Design review of a minibinder against a DUF4440 domain-containing protein

The binder covers a surface of the DUF4440 domain-containing protein made up of an exposed β-strand, the helix beside it and the N-terminal stretch leading into that helix. Both the structures and the changes in binding described here are computed predictions, and none has been measured.

Target sequence: MTSTEALTVPSAIREADRAVRAVIDAVCAAWAANDADAFVEPYAPDATVLLPGTFRHDREELRTAMAAAFAGPLKGSRALNEVQSVRFPGEDTALVICTRSVVLAGEDEPREESHALDSWVLSASDGAWWVRGFHGCPAHQA

Starting binder, 72 residues: GTRIYKVTDKDLPPGTTVTVEIDPEPNREEELKNLEAVGVVIEEDGKTAYIFFRDKNTGGITSFEAKLISIV

Predicted starting complex, target first:
Amino acid sequence: MTSTEALTVPSAIREADRAVRAVIDAVCAAWAANDADAFVEPYAPDATVLLPGTFRHDREELRTAMAAAFAGPLKGSRALNEVQSVRFPGEDTALVICTRSVVLAGEDEPREESHALDSWVLSASDGAWWVRGFHGCPAHQA
Amino acid sequence: GTRIYKVTDKDLPPGTTVTVEIDPEPNREEELKNLEAVGVVIEEDGKTAYIFFRDKNTGGITSFEAKLISIV
Repeated sequence: MTSTEALTVPSAIREADRAVRAVIDAVCAAWAANDADAFVEPYAPDATVLLPGTFRHDREELRTAMAAAFAGPLKGSRALNEVQSVRFPGEDTALVICTRSVVLAGEDEPREESHALDSWVLSASDGAWWVRGFHGCPAHQA
Repeated sequence: GTRIYKVTDKDLPPGTTVTVEIDPEPNREEELKNLEAVGVVIEEDGKTAYIFFRDKNTGGITSFEAKLISIV
């Protein structure tokens, strides 16, 4: 390989970037629809989700938790997600940093306590990009 | 903040320069120090750009979403 190829972004990475951002968008759209099945669809079966004091061990556990949330405290809510960066350690792995906040039903502004900085780990397999891990970190002032 | 990057991109003329508004997270300035702009993708609206950087030390690629101000 030449130094010129080392200076350009491979087309696989450009396509991966689009695909990874689309996964984040799909999860956000599923939240707005309060649809737990759609929400977990881009997660790998063994994906893990970490939140303060909470650990979802796999996709089914996440689905059950989200279904309960959308039937209760998150009913009618929407998430405001903004992807800050997507890092590619290799062509089949992506690390995403995302800001998040939540607007509850009947409200116009996000709740301050919902502000978070999220880390997503995705990898490609079987022709698609899958969430393998998620870690939510509160971003509000201490 | 407003940033100017000279970008090497196979779909753009050599020497292409982008001016963008990037909203930094804490410590993003430190992240940018080791990065070279090696690609840009502009959304159909002409206002959103994804700038691809290569880490000079590791060779890893990172993309950032930015508001496109100009490209020359």

In the starting model, the binder's fifth strand pairs with the target strand through backbone hydrogen bonds, from binder Ile61 to target Phe88 and from binder Ser63 to target Val86. Tyr50 and Phe52, on the binder's fourth strand, face the target helix that carries Ile13, Arg14, Asp17, Arg18 and Arg21. Each mutant is made from the running best and compared with it, beginning with this design.

1. In the presence of p.Ser63Tyr, predicted binding to the target appears greatly diminished. Binder Ser63 hydrogen-bonds to target Asp17 and Arg21 while its backbone pairs with Val86, so it links the target's helix and strand. The tyrosine mutant cannot be placed reliably on the target, plausibly because the ring is too large for this junction. Serine stays.

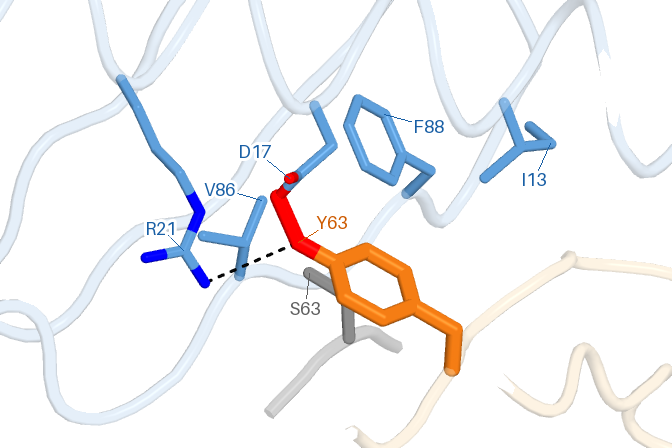
The site of p.Ser63Tyr, with the old side chain in gray, the new one in orange and target residues, including Asp17, Arg21 and Val86, in blue. Dashes in these pictures mark polar contacts in a single prediction; some don't hold up in repeat predictions, and the text doesn't count them.

2. The model estimates that p.Tyr50Glu sharply diminishes binding. Binder Tyr50 lies against target Arg21, and with glutamate there is no dependable bound arrangement. Although a carboxylate could in principle pair with arginine, the shorter side chain may supply too little contact surface and may be repelled by nearby target Asp17. Tyrosine is retained.

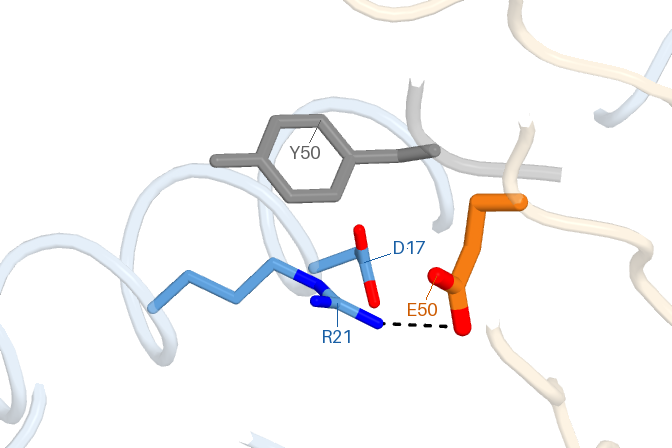
Binder mutation p.Tyr50Glu beside target Asp17 and Arg21.

3. The sequence containing p.Phe52Ile and p.Glu65Lys is predicted to bind the target far more loosely. Binder Phe52 rests against target Val9, Ile13 and Asp17, whereas Glu65, on the binder's fifth strand, only grazes target Arg21, Val83 and Gln84. The mutant's position on the target is uncertain. Losing the ring could leave a gap, and lysine could repel Arg21, but the two effects cannot be separated. Neither mutation is kept.

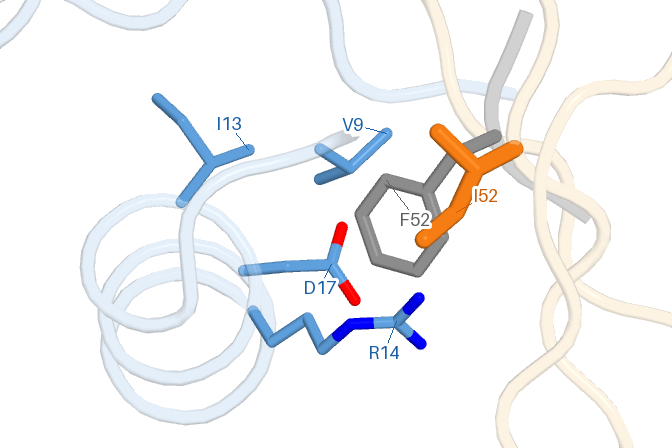
Binder mutation p.Phe52Ile with target Val9, Ile13, Arg14 and Asp17.

4. Mutant p.Val40Asp gives a predicted affinity loss. Val40, on the binder's third strand, makes only glancing contact with target Arg14, and the aspartate version yields no trustworthy complex. So little contact does not explain the loss, though aspartate is generally less suited to a β-strand than valine. The starting design remains the running best.

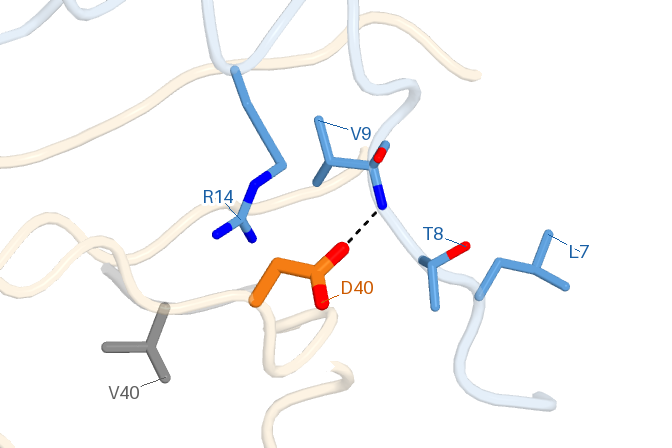
Binder mutation p.Val40Asp with target Leu7, Thr8, Val9 and Arg14.

5. With p.Asp11Gln present, modelled binding appears greatly enhanced. Asp11, in a binder loop, has no lasting contact with the target, while glutamine lies against target Arg14, probably helped by its extra length. Elsewhere, binder Glu25 gains a backbone hydrogen bond with target Gln84, binder Arg28 a hydrogen bond to target Ser85, and binder Glu43 a salt bridge with target Arg18. Binder Val38 and Arg54 lose their contacts with target Val9 and Leu7, respectively, so the benefit may partly reflect a wider adjustment of the interface. This mutant becomes the running best.

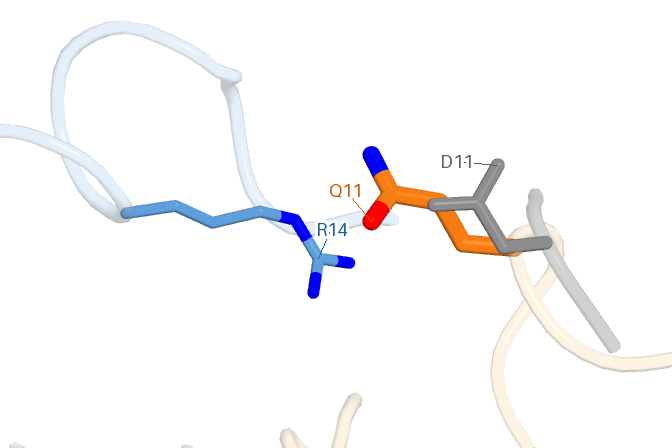
Binder mutation p.Asp11Gln beside target Arg14.

6. By the model's estimate, p.Phe52Glu greatly diminishes binding. In the running best, binder Phe52 contacts target Val9 and Asp17, and the glutamate mutant has no well-defined placement. A likely cause is that an acid fits poorly between a hydrophobic side chain and another acid. The mutation is dropped.

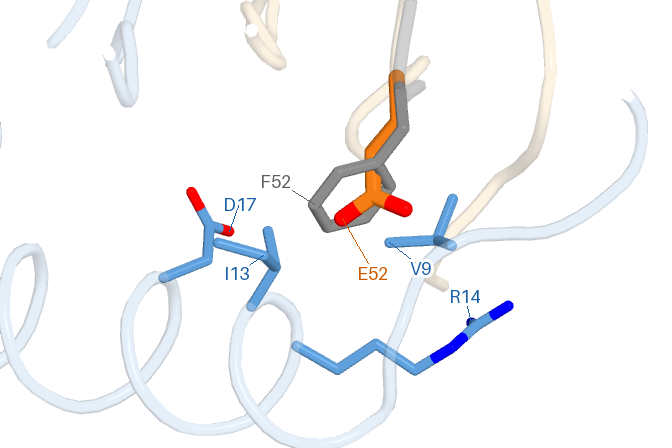
Mutant p.Phe52Glu laid onto the earlier design's pose, with target Val9, Ile13, Arg14 and Asp17.

7. The sequence containing p.Gly60Asp is predicted to bind the target more tightly. Gly60, on the binder's fifth strand, only brushes target Phe88. Aspartate forms a salt bridge with target Arg87 and sits against Phe88 and Pro89, adding side-chain contacts next to the backbone pairing. These apparently outweigh the loss of the bridge between binder Glu43 and target Arg18. The mutation joins p.Asp11Gln in the running best.

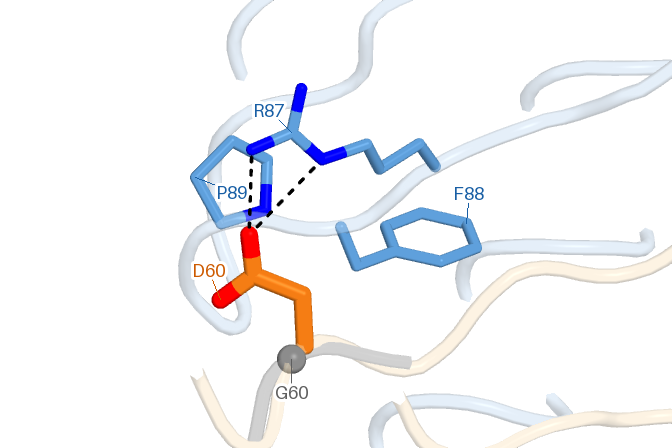
Binder mutation p.Gly60Asp with target Arg87, Phe88 and Pro89.

8. Mutant p.Phe52Arg gives a large predicted affinity loss. The binder again gives up the ring that meets target Val9 and Asp17, and the model cannot settle on a complex. Arginine might have paired with Asp17, but both charges now fare badly here, which suggests that the site needs an uncharged, flat side chain. Phenylalanine stays.

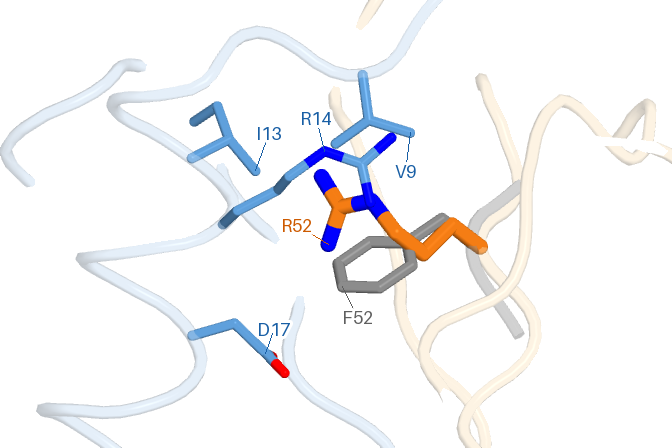
Mutant p.Phe52Arg laid onto the earlier design's pose, with target Val9, Ile13, Arg14 and Asp17.

9. In the presence of p.Val41Asp and p.Thr62Val, computed binding appears enhanced. Val41, on the binder's third strand, scarcely reaches target Arg14, whereas aspartate forms salt bridges with both Arg14 and Arg18. On the fifth strand, binder Val62 lies against target Arg87 as threonine does. That arginine also gains salt bridges from binder Glu31 and Asp55, and packing contact from binder Asp60. Better charge pairing at both sites is a reasonable explanation, but neither mutation is tested alone. Both pass into the running best.

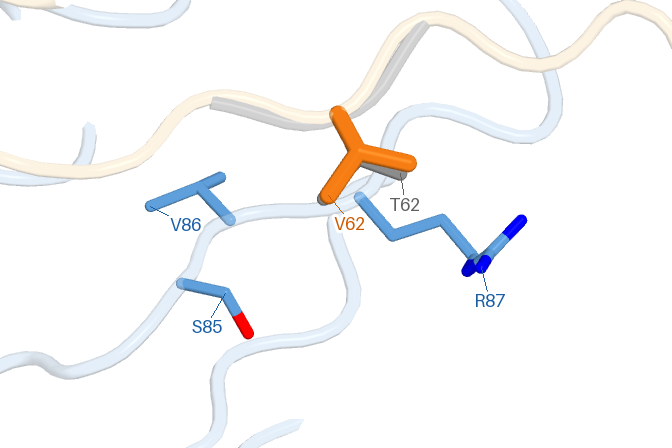
Binder mutation p.Thr62Val with target Ser85, Val86 and Arg87.

10. The model estimates that p.Leu35Gln and p.Glu36Asn together greatly diminish binding. Neither position, both on the binder's third strand, has a stable target contact before or after. Elsewhere, binder Gln11 leaves target Arg14, binder Glu25 loses its backbone hydrogen bond with target Gln84, and binder Glu31 loses its bridge to target Arg87, which now has the positive binder Arg28 close by. New contacts from binder Val38 to target Val9 and from binder Val40 to target Arg14 do not compensate. The effect seems indirect, perhaps through the binder's own fold, and the pair is discarded.

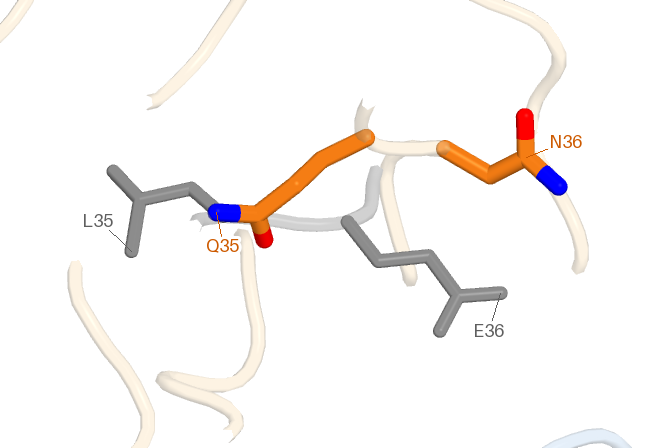
Mutations p.Leu35Gln and p.Glu36Asn, with the old binder laid onto the new pose and no target residue close enough to draw.

11. The sequence containing p.Tyr50Arg is expected to bind with about the same tightness. Arginine keeps the tyrosine's contact with target Arg21 and adds a salt bridge to Asp17 and a hydrogen bond to the backbone of Val83. Binder Arg28 and Glu43 also gain bonds to target Gln84 and Arg21, respectively. Against this, the new positive charge sits close to Arg21, binder Glu65 approaches target Glu82, and binder Ser63 loses its hydrogen bond to Arg21. Gains and costs appear to cancel, and Tyr50 stays.

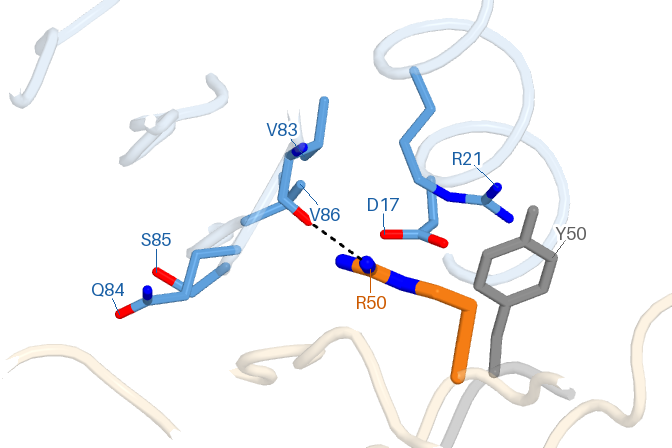
Binder mutation p.Tyr50Arg with target residues including Asp17, Arg21 and Val83.

12. For mutant p.Val62Glu, the prediction is a loss of affinity. Glutamate preserves the valine's contact with target Arg87 and adds packing and a hydrogen bond to Ser85, but binder Glu31 and Asp55 both lose their salt bridges with Arg87. Another acid may overcrowd an arginine that is already well supplied with partners. Valine is retained.

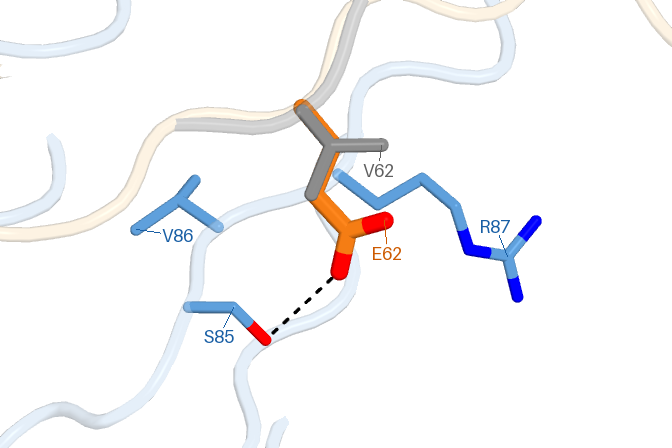
Binder mutation p.Val62Glu with target Ser85, Val86 and Arg87.

13. With p.Asp9Ser present, predicted binding appears diminished. Asp9, in a binder loop, forms a salt bridge with target Arg14, while the neutral serine holds no consistent contact. Binder Gln11 also loses touch with Arg14, and binder Glu25 loses its backbone hydrogen bond with target Gln84. The bridge probably helps hold its loop against the helix. Asp9 stays.

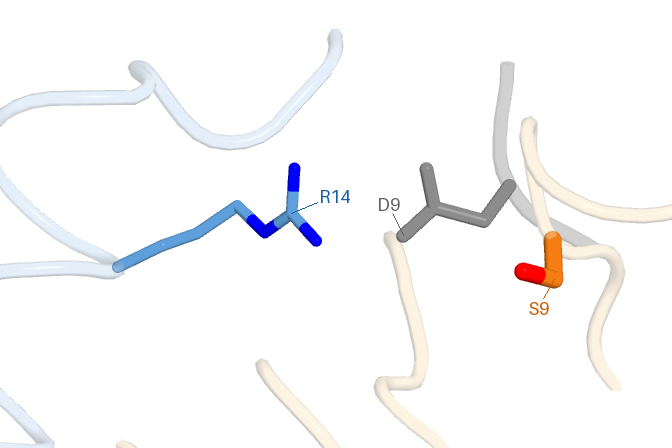
Binder mutation p.Asp9Ser beside target Arg14.

14. The model estimates that p.Lys10Tyr leaves binding essentially unchanged. At this binder loop position, lysine and tyrosine both rest against target Thr8. The contact seems to depend on neither the charge nor the ring, and the running best keeps lysine.

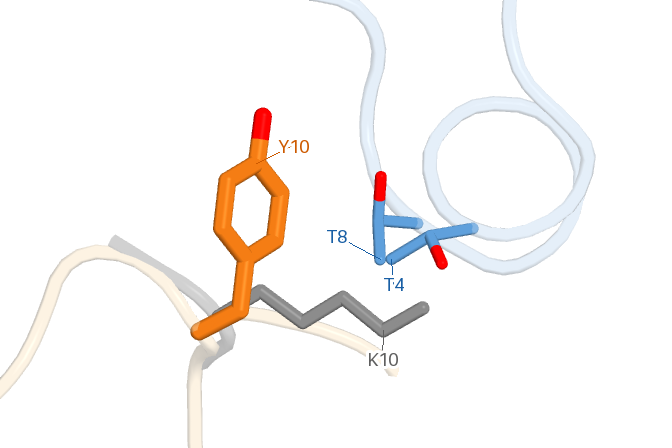
Binder mutation p.Lys10Tyr with target Thr4 and Thr8.

15. The sequence containing p.Arg28Val is predicted to bind about as tightly as the running best. This binder loop residue exchanges a hydrogen bond to target Ser85 for packing against Gln84. Binder Glu31 picks up a hydrogen bond to Ser85, which may make up the difference, along with added contacts from binder Asp41 to target Arg14 and from binder Ser63 to target Arg21. The mutation is not carried forward.

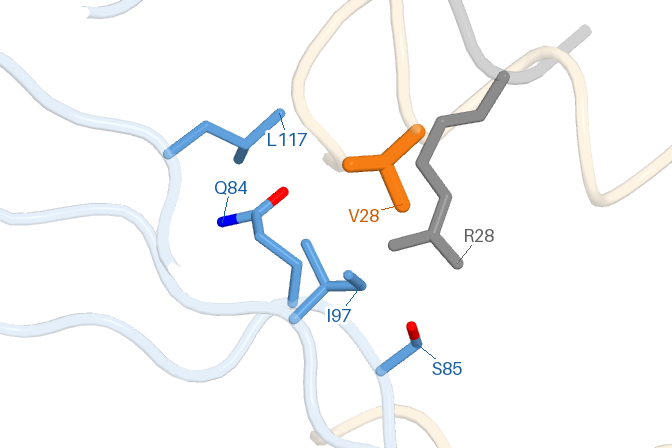
Binder mutation p.Arg28Val with target Gln84, Ser85, Ile97 and Leu117.

16. Mutant p.Arg54Lys comes out near parity in predicted affinity. Arg54, on the binder's fourth strand, lies against target Ala6 and hydrogen-bonds to its backbone. Lysine loses the packing but keeps the bond, so either long, positive donor seems to serve. Arginine remains.

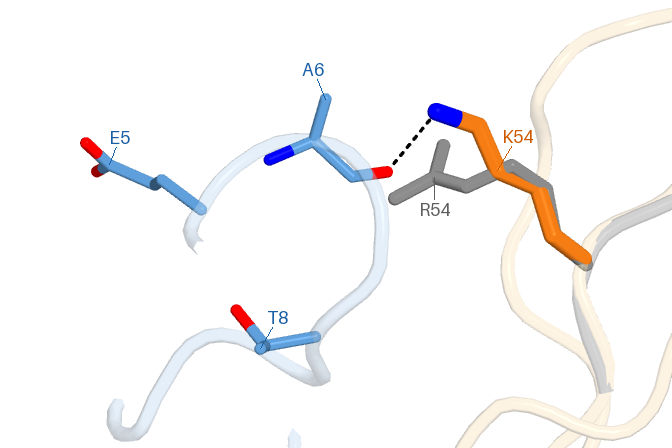
Binder mutation p.Arg54Lys with target Glu5, Ala6 and Thr8.

17. In the presence of p.Leu35Phe and p.Phe52Tyr, modelled binding appears largely unaffected. Binder Leu35 has no lasting target contact, and phenylalanine only skims target Arg87. Binder Tyr52 meets target Val9, Arg14 and Asp17, just as Phe52 does in the running best. This fits a preference for an aromatic ring at position 52, although the paired mutations could mask each other. Neither is adopted.

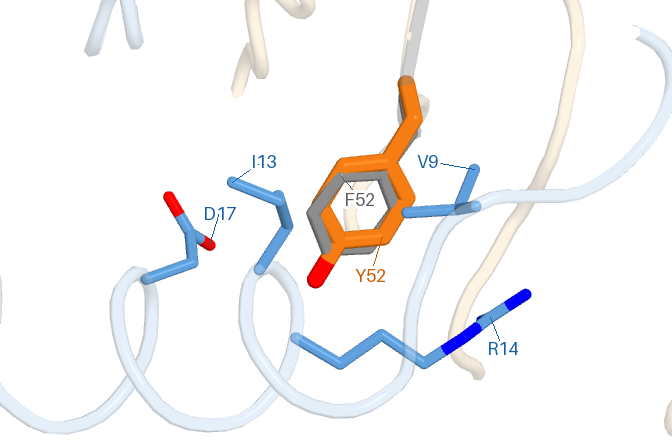
Binder mutation p.Phe52Tyr with target Val9, Ile13, Arg14 and Asp17.

The best design overall is mutant 9, which carries p.Asp11Gln, p.Val41Asp, p.Gly60Asp and p.Thr62Val. Its predicted binding is far better than that of the start, and its interface is modelled with confidence.

Final binder: GTRIYKVTDKQLPPGTTVTVEIDPEPNREEELKNLEAVGVDIEEDGKTAYIFFRDKNTGDIVSFEAKLISIV

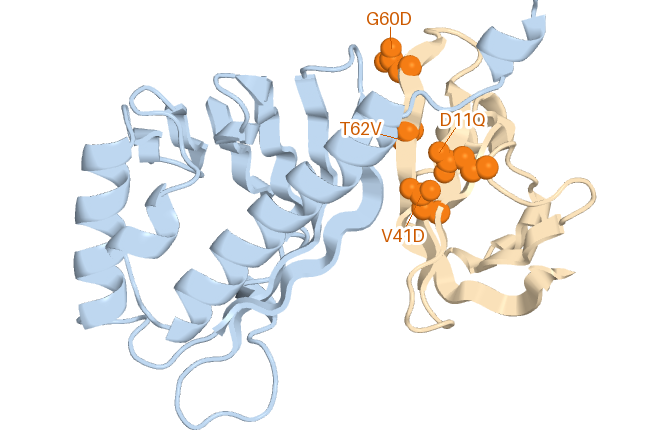
The whole final complex, with the target in pale blue, the binder in pale orange and the side chains that differ from the start as orange spheres.

Against this target, the predictions favor a binder strand that pairs with target Val86 and Phe88 through positions 63 and 61, with a small polar serine at 63 reaching target Asp17 and Arg21. Beside it, they favor an aromatic ring at binder position 52 and, at 50, a long side chain such as tyrosine or arginine that can lie along target Arg21.

Around this core, they favor well-placed acids facing the target's arginines. Binder Asp9 meets target Arg14 with the neutral Gln11 alongside, and binder Asp60 meets target Arg87. Binder Asp41, bridging target Arg14 and Arg18, is favored in combination with Val62. Binder positions 10, 28 and 54 tolerate the replacements tried.

The predictions argue against bulk at binder position 63, charge at 52, and acids at 40, 50 or 62, so a nearby arginine is not reason enough to add a negative charge. They also disfavor combining glutamine at 35 with asparagine at 36, even though neither holds a contact with the target.